# Side-chain recognition between a minibinder and an XdhC-CoxI domain-containing protein

The target was an XdhC-CoxI domain-containing protein from Pseudomonadota.

Target sequence: MSKKEDNNILYKAKEIIQNGSTVALATVISTWGSSPRPVGSVMLIEQNGKFYGSVSGGCIEAEVIESALKTIEDKKIRKLDFGVSNDKAWEVGLACGGKISVLIENLE

Starting minibinder sequence: MALTKEERKKLDLYILNLKRFVKIFTDGGIKLSELSEPMRQSARDTVEMLEINKENVKKGKKEGIDVEEVKRKIKILKKILKQ

Here is the predicted structure of the unmutated complex.
């Protein structure tokens, strides 16, 4: 279930931090309409771009990774808002005009 | 008495979540209203579980847990959650 999967990702984050590396965590903090991943879903991004988990099932992960690498570098928290109007529901793979907000933070 | 492996693993998760929530609200400028209810409930659960397990937090001091930092962050998150 998503809570157990998210917990496993958080355990992985702790392991990486304990080894002296910097990571970013992306979290789905709100959704509107249907979304591929529930609120609370996490994605962990390492400095080299390696990632674990998902926030959207493939739709926005590249943009999330790009922003996460910036956050690792400058430690600046970022909020990304992705949306699909009814006219563009097919464009990003989100269901039926859904919207998603993703919060990106460094972990240390 | 030392923490069991399962107790330590669970405690570490709640402490990590505590740090996450405090950071996003204080450093990130994110308001509680910007989180959907499942995220707000997760923040409340984090405080509740750490308070229920505060003896385990104290036991963790010998194992490297910064107990004073945990106490301080619980106070901060509780204040945020009451808004």

All structures and changes in binding were predicted by computation, and none was checked by measurement.

## The middle of helix 1

The first trial made the replacement N17S in helix 1 of the binder, and it was computed to be unfavorable. Asn17 had only grazed the target's Leu10, and the serine variant could not be placed reliably on the target. So marginal a contact did not explain the loss. The starting design remained the baseline, the best design so far against which each new trial was compared.

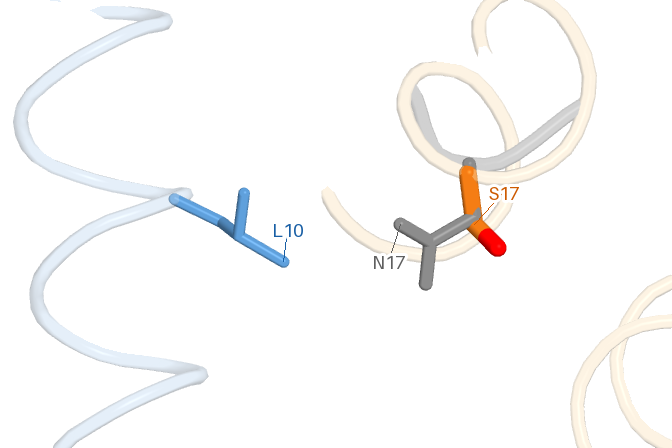
N17S near the target's Leu10, with the old side chain in gray, the new one in orange and the target in blue. These views use one predicted model apiece and draw its polar contacts as dashes; only those that persist from model to model count as bonds in the text.

One turn along the helix, R20T was also computed to be unfavorable. The binder's Arg20 had lain against the target's Leu25, hydrogen-bonded to its Thr27 and formed a salt bridge with its Glu105. The variant gave no dependable model of the complex, but a short, uncharged threonine presumably could neither span that distance nor pair with the carboxylate.

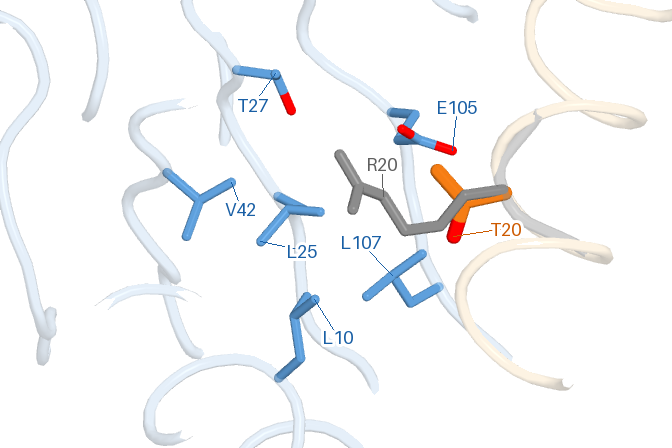
R20T, superimposed on the baseline pose, with the target's Leu25, Thr27, Glu105 and Leu107.

## The loop between the helices

In the binder's loop, S36Q was computed to be strongly favorable and entered the baseline. Both residues made a backbone-to-backbone hydrogen bond with the target's Ile29 and touched its Ser30 and Val39. Serine had made a further hydrogen bond to the backbone of that isoleucine, whereas glutamine bonded to the backbone of the target's Thr31. Nearby, the binder's Met39 gained contact with the target's Gly40. The longer amide side chain probably helped by securing the loop farther along the target strand.

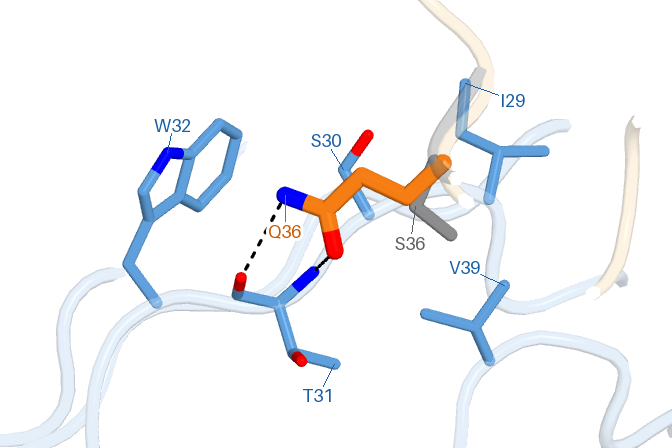
S36Q beside the target's Ile29, Ser30, Thr31 and Val39.

I30D, earlier in the same loop, was computed to be strongly unfavorable. The binder's Ile30 had rested on the target's Leu103, and with aspartate the binding arrangement became uncertain. A carboxylate is costly to remove from water and gains little from a leucine, which was a likely source of the penalty.

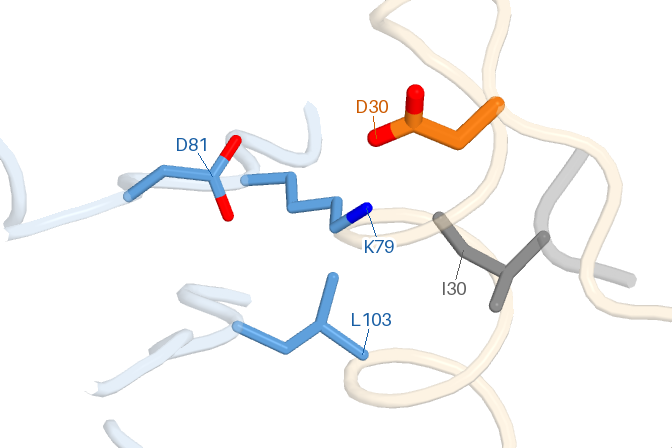
I30D, overlaid on the baseline pose, with the target's Lys79, Asp81 and Leu103.

## The two helices and the adjoining loop

The paired helix 1 replacements K9V+L16I were computed to be unfavorable. Valine kept the lysine's contact with the target's Tyr11, and isoleucine kept the leucine's contact with the target's Leu10 while also reaching its Lys14. However, the binder's Leu13 lost touch with the target's Leu10. Two β-branched residues, which suit a helix less well, may have disturbed the fit, though the effect could not be assigned to either alone.

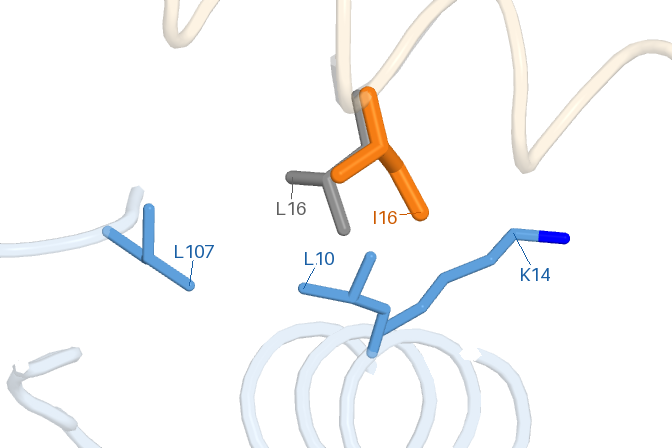
L16I with the target's Leu10, Lys14 and Leu107.

In helix 2, the outcome of M39I was computed to be strongly unfavorable. The binder's Met39 had nestled among the target's Thr27, Ile29, Val39 and Gly40, and no trustworthy placement emerged for the variant. Isoleucine is also hydrophobic, so the result suggested that this site needed the reach and flexibility of an unbranched chain.

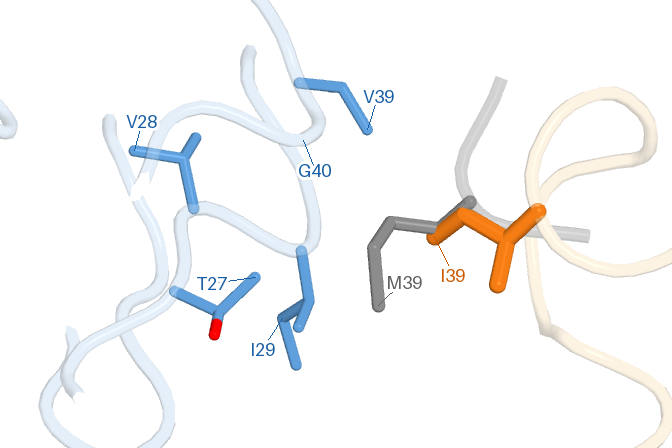
M39I, set onto the baseline pose, among the target's Thr27, Ile29, Val39 and Gly40.

Back in the loop, Q36L was computed to be highly unfavorable. Leucine approaches glutamine in size, but its side chain cannot make the hydrogen bond to the backbone of the target's Thr31. The complex could not be modelled with confidence, yet the outcome supported the inference that the amide mattered more than added bulk.

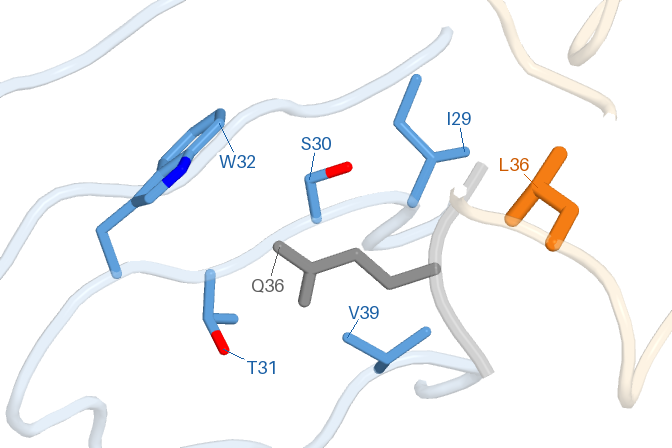
Q36L, superimposed on the baseline pose, beside the target's Ile29, Ser30, Thr31 and Val39.

The next trial, R20Q in helix 1, was computed to be strongly unfavorable. In this baseline, the binder's Arg20 lay against the target's Leu25, Glu105 and Leu107, and still made the hydrogen bond to its Thr27 and the salt bridge to its Glu105. The variant had no well-defined position on the target. Like threonine, glutamine can form hydrogen bonds but is neutral and shorter than arginine, so both trials pointed to a need for charge, reach or both.

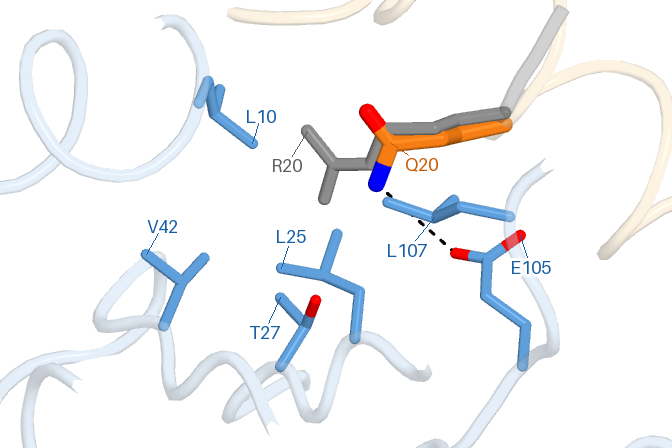
R20Q with the target's Leu25, Thr27, Glu105 and Leu107.

L13F, also in helix 1, was computed to be unfavorable by a wide margin. The binder's Leu13 had fitted against Asn7, Leu10 and Tyr11 on a helix of the target. A larger, rigid ring may have been too much for that space, although the variant's model was too uncertain to establish a clash.

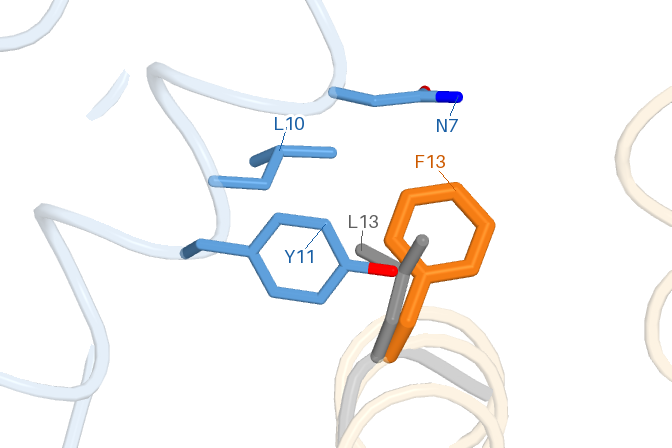
L13F facing the target's Asn7, Leu10 and Tyr11.

A turn away, N17Y was computed to be strongly unfavorable. The asparagine's faint contact with the target's Leu10 again offered little explanation, and tyrosine gave no reliable complex. Since a smaller and a larger residue had both fared worse, a light contact was evidently no guarantee that a position was free to vary.

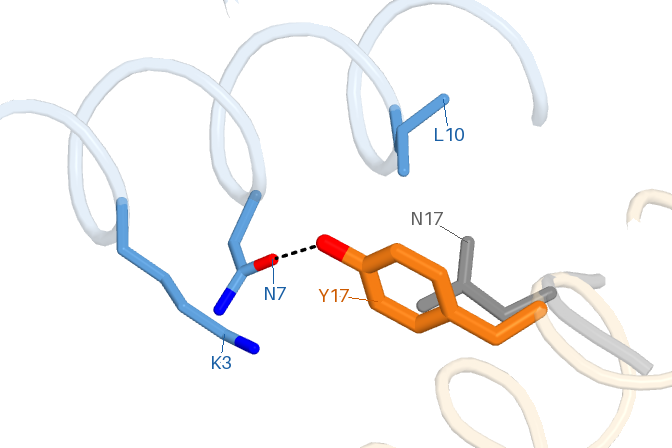
N17Y near the target's Lys3, Asn7 and Leu10.

When P38V was tried near the start of helix 2, it was computed to be strongly unfavorable. The binder's Pro38 had leaned on the target's Val39, and the variant's placement was doubtful. Valine could in principle supply a similar nonpolar surface, so the loss may have reflected the shape of the proline ring or its restraint of the backbone beside the loop.

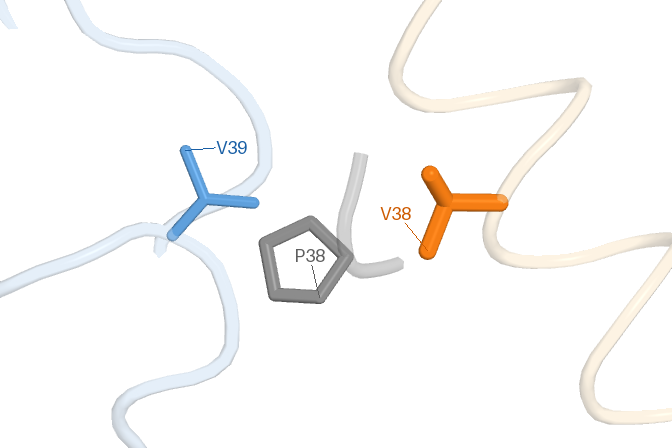
P38V, overlaid on the baseline pose, next to the target's Val39.

## The outer contacts of helix 1 and the loop

D12W in helix 1 was computed to be favorable, and it joined S36Q in the baseline. The binder's Asp12 had touched the target's Lys14, but their salt bridge in the starting model was already absent before this trial. Tryptophan kept the lysine contact and extended to the target's Leu10 and Tyr11. The broad indole probably gained by covering nonpolar surface on the target helix, including the hydrocarbon stem of the lysine.

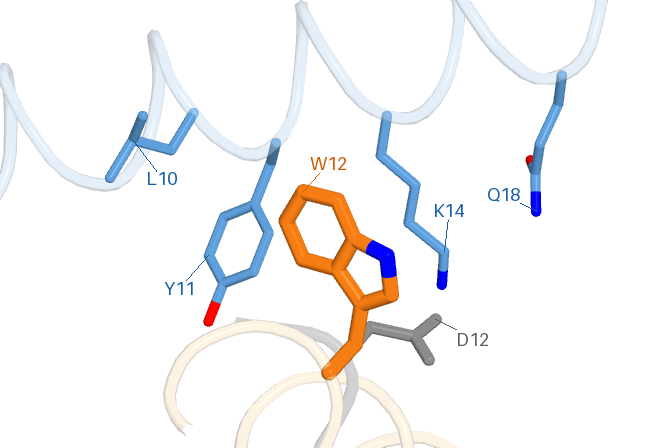
D12W with the target's Leu10, Tyr11, Lys14 and Gln18.

The combination K23R+E34D, in helix 1 and the loop respectively, was computed to be favorable, and both replacements were carried forward. Like the lysine, the binder's Arg23 lay against the target's Ile77 and hydrogen-bonded to the backbone and side chain of its Asn106. It also bonded to the backbone of the target's Lys75, as the several donors of a guanidinium group allow. The binder's Asp34 still touched the target's Lys79 but lacked the salt bridge that glutamate had made. The added hydrogen bond was a plausible source of the gain, but neither replacement was tested alone.

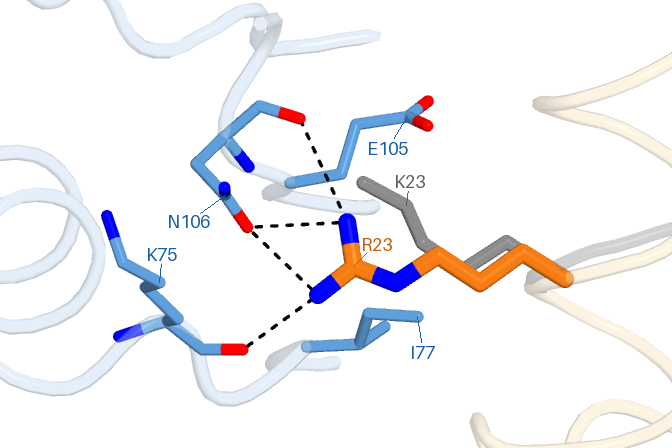
K23R with the target's Lys75, Ile77, Glu105 and Asn106.

## The loop along the target strands

The loop replacement Q36T was computed to be strongly unfavorable. Threonine preserved the backbone pairing with the target's Ile29 and the contact with its Ser30, but lost both the hydrogen bond to its Thr31 and the contact with its Val39. A contact gained between the binder's Leu16 and the target's Leu10 did not compensate. Taken with serine and leucine, threonine suggested that this position needed length and polarity together.

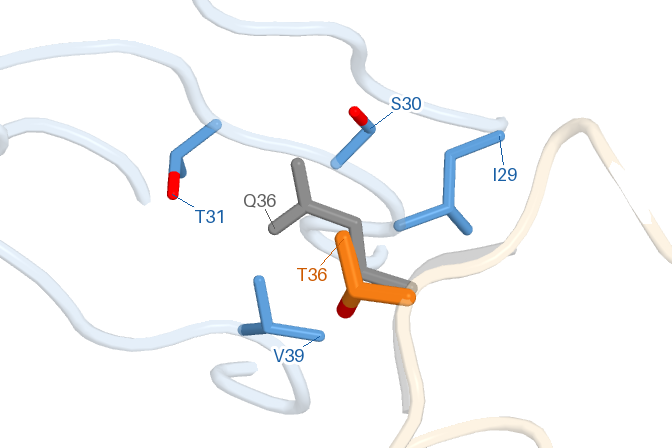
Q36T beside the target's Ile29, Ser30, Thr31 and Val39.

At the neighboring position, L35E was computed to be highly unfavorable. The binder's Leu35 had made a hydrophobic contact with the target's Ile29, and the glutamate variant could not be positioned with any certainty. As with I30D, the likely cost was a charge set against an aliphatic side chain.

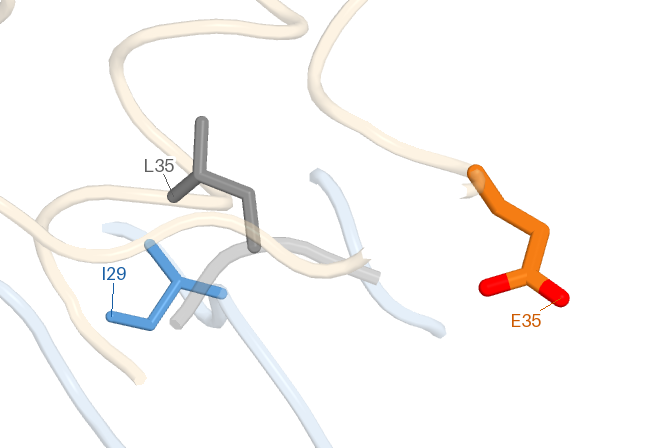
L35E, set onto the baseline pose, next to the target's Ile29.

D34S, one residue earlier, was computed to be unfavorable. Aspartate had sat against the target's Lys79, whereas serine only brushed that lysine and the target's Ile29 and Ser30. Looser contact and the loss of a negative charge near the lysine could both have contributed, even with no salt bridge to break.

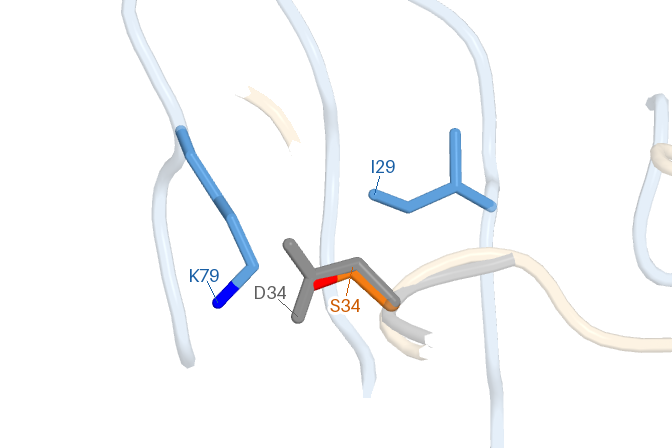
D34S with the target's Ile29 and Lys79.

## Helix 1 and the loop together

Within helix 1, R23P was computed to be strongly unfavorable. The replacement removed the side chain that had engaged the target's Lys75, Ile77 and Asn106, and it left no credible model of the complex. Proline also lacks the backbone NH used in helical hydrogen bonding, so distortion of the helix may have added to the loss.

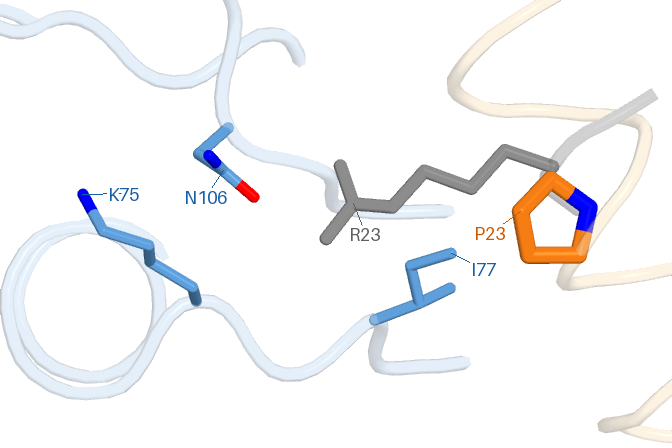
R23P, superimposed on the baseline pose, with the target's Lys75, Ile77 and Asn106.

W12D+Q36S, which restored two starting residues, was computed to be strongly unfavorable. In this baseline the binder's Trp12 touched the target's Leu10 and Lys14, and aspartate kept only the lysine. The binder's Ser36 retained the backbone pairing with the target's Ile29 and regained its extra bond to that residue, but lost the target's Thr31 and Val39. Contact between the binder's Leu16 and the target's Leu10 reappeared. The outcome agreed with the separate gains from D12W and S36Q, without showing how the loss was shared.

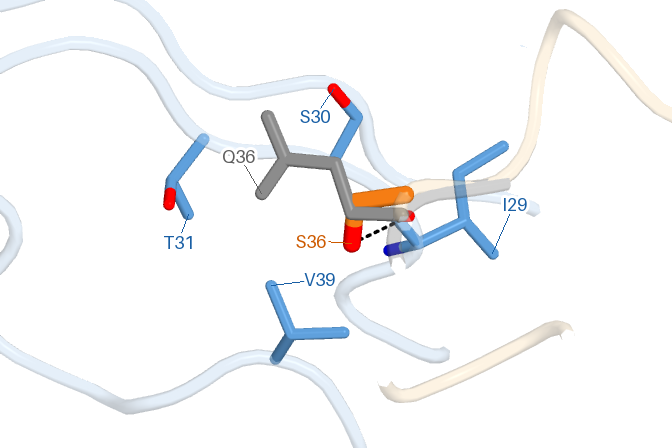
Q36S beside the target's Ile29, Ser30, Thr31 and Val39.

In the loop, I30T+L35M was computed to be unfavorable. The binder's Ile30 had lain against the target's Lys79 and Leu103, whereas threonine scarcely reached the leucine. The binder's Met35 maintained contact with the target's Ile29, and the binder's Ile24 gained one with the target's Glu105. Reduced nonpolar contact at position 30 would agree with I30D, although a cost from the methionine could not be excluded.

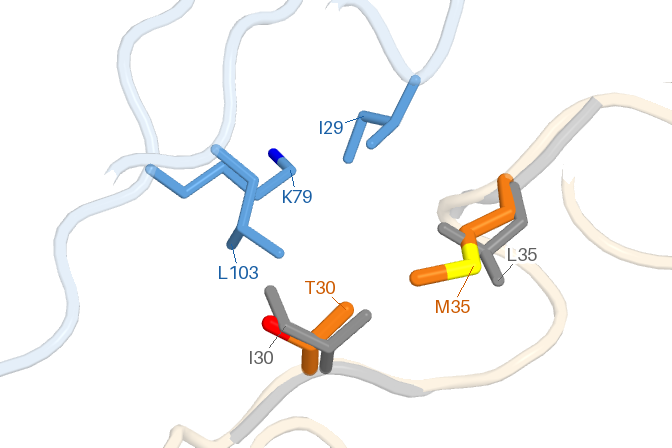
I30T+L35M with the target's Ile29, Lys79 and Leu103.

## The interface as a whole

The best design carried D12W+K23R+E34D+S36Q. Together these replacements were computed to be strongly favorable relative to the start, and the interface was predicted with confidence.

Final minibinder sequence: MALTKEERKKLWLYILNLKRFVRIFTDGGIKLSDLQEPMRQSARDTVEMLEINKENVKKGKKEGIDVEEVKRKIKILKKILKQ

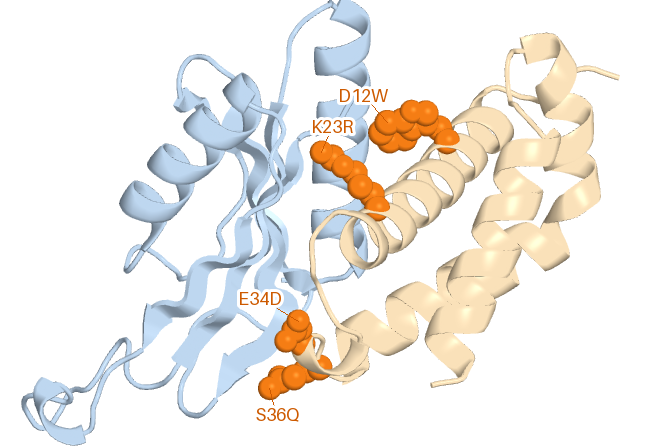
The whole final complex, with the target in pale blue, the binder in pale orange and the side chains that differ from the start as orange spheres.

On helix 1 of the binder, the predictions favored a broad aromatic residue at position 12 and leucine at 13, facing the target helix around Leu10. They favored keeping asparagine at 17, for reasons the contacts did not reveal, and arginine at 20 to reach the target's Thr27 and Glu105. Arginine at 23, bonded to the target's Lys75 and Asn106, was favored jointly with aspartate at loop position 34, beside the target's Lys79.

In the binder's loop and helix 2, the predictions favored aliphatic side chains at 30 and 35 against the target's Leu103 and Ile29, proline at 38 and a flexible methionine at 39. The largest predicted gain from one trial came from glutamine at 36, which combined backbone pairing to the target's Ile29 with a polar side chain long enough to reach its Thr31.

The predictions disfavored negative charge at binder positions 30 and 35, shorter neutral residues at 20, proline at 23, serine at 34, and short or nonpolar side chains at 36. They also disfavored phenylalanine at 13, valine at 38 and isoleucine at 39, where a nonpolar side chain apparently needed a matching shape as well.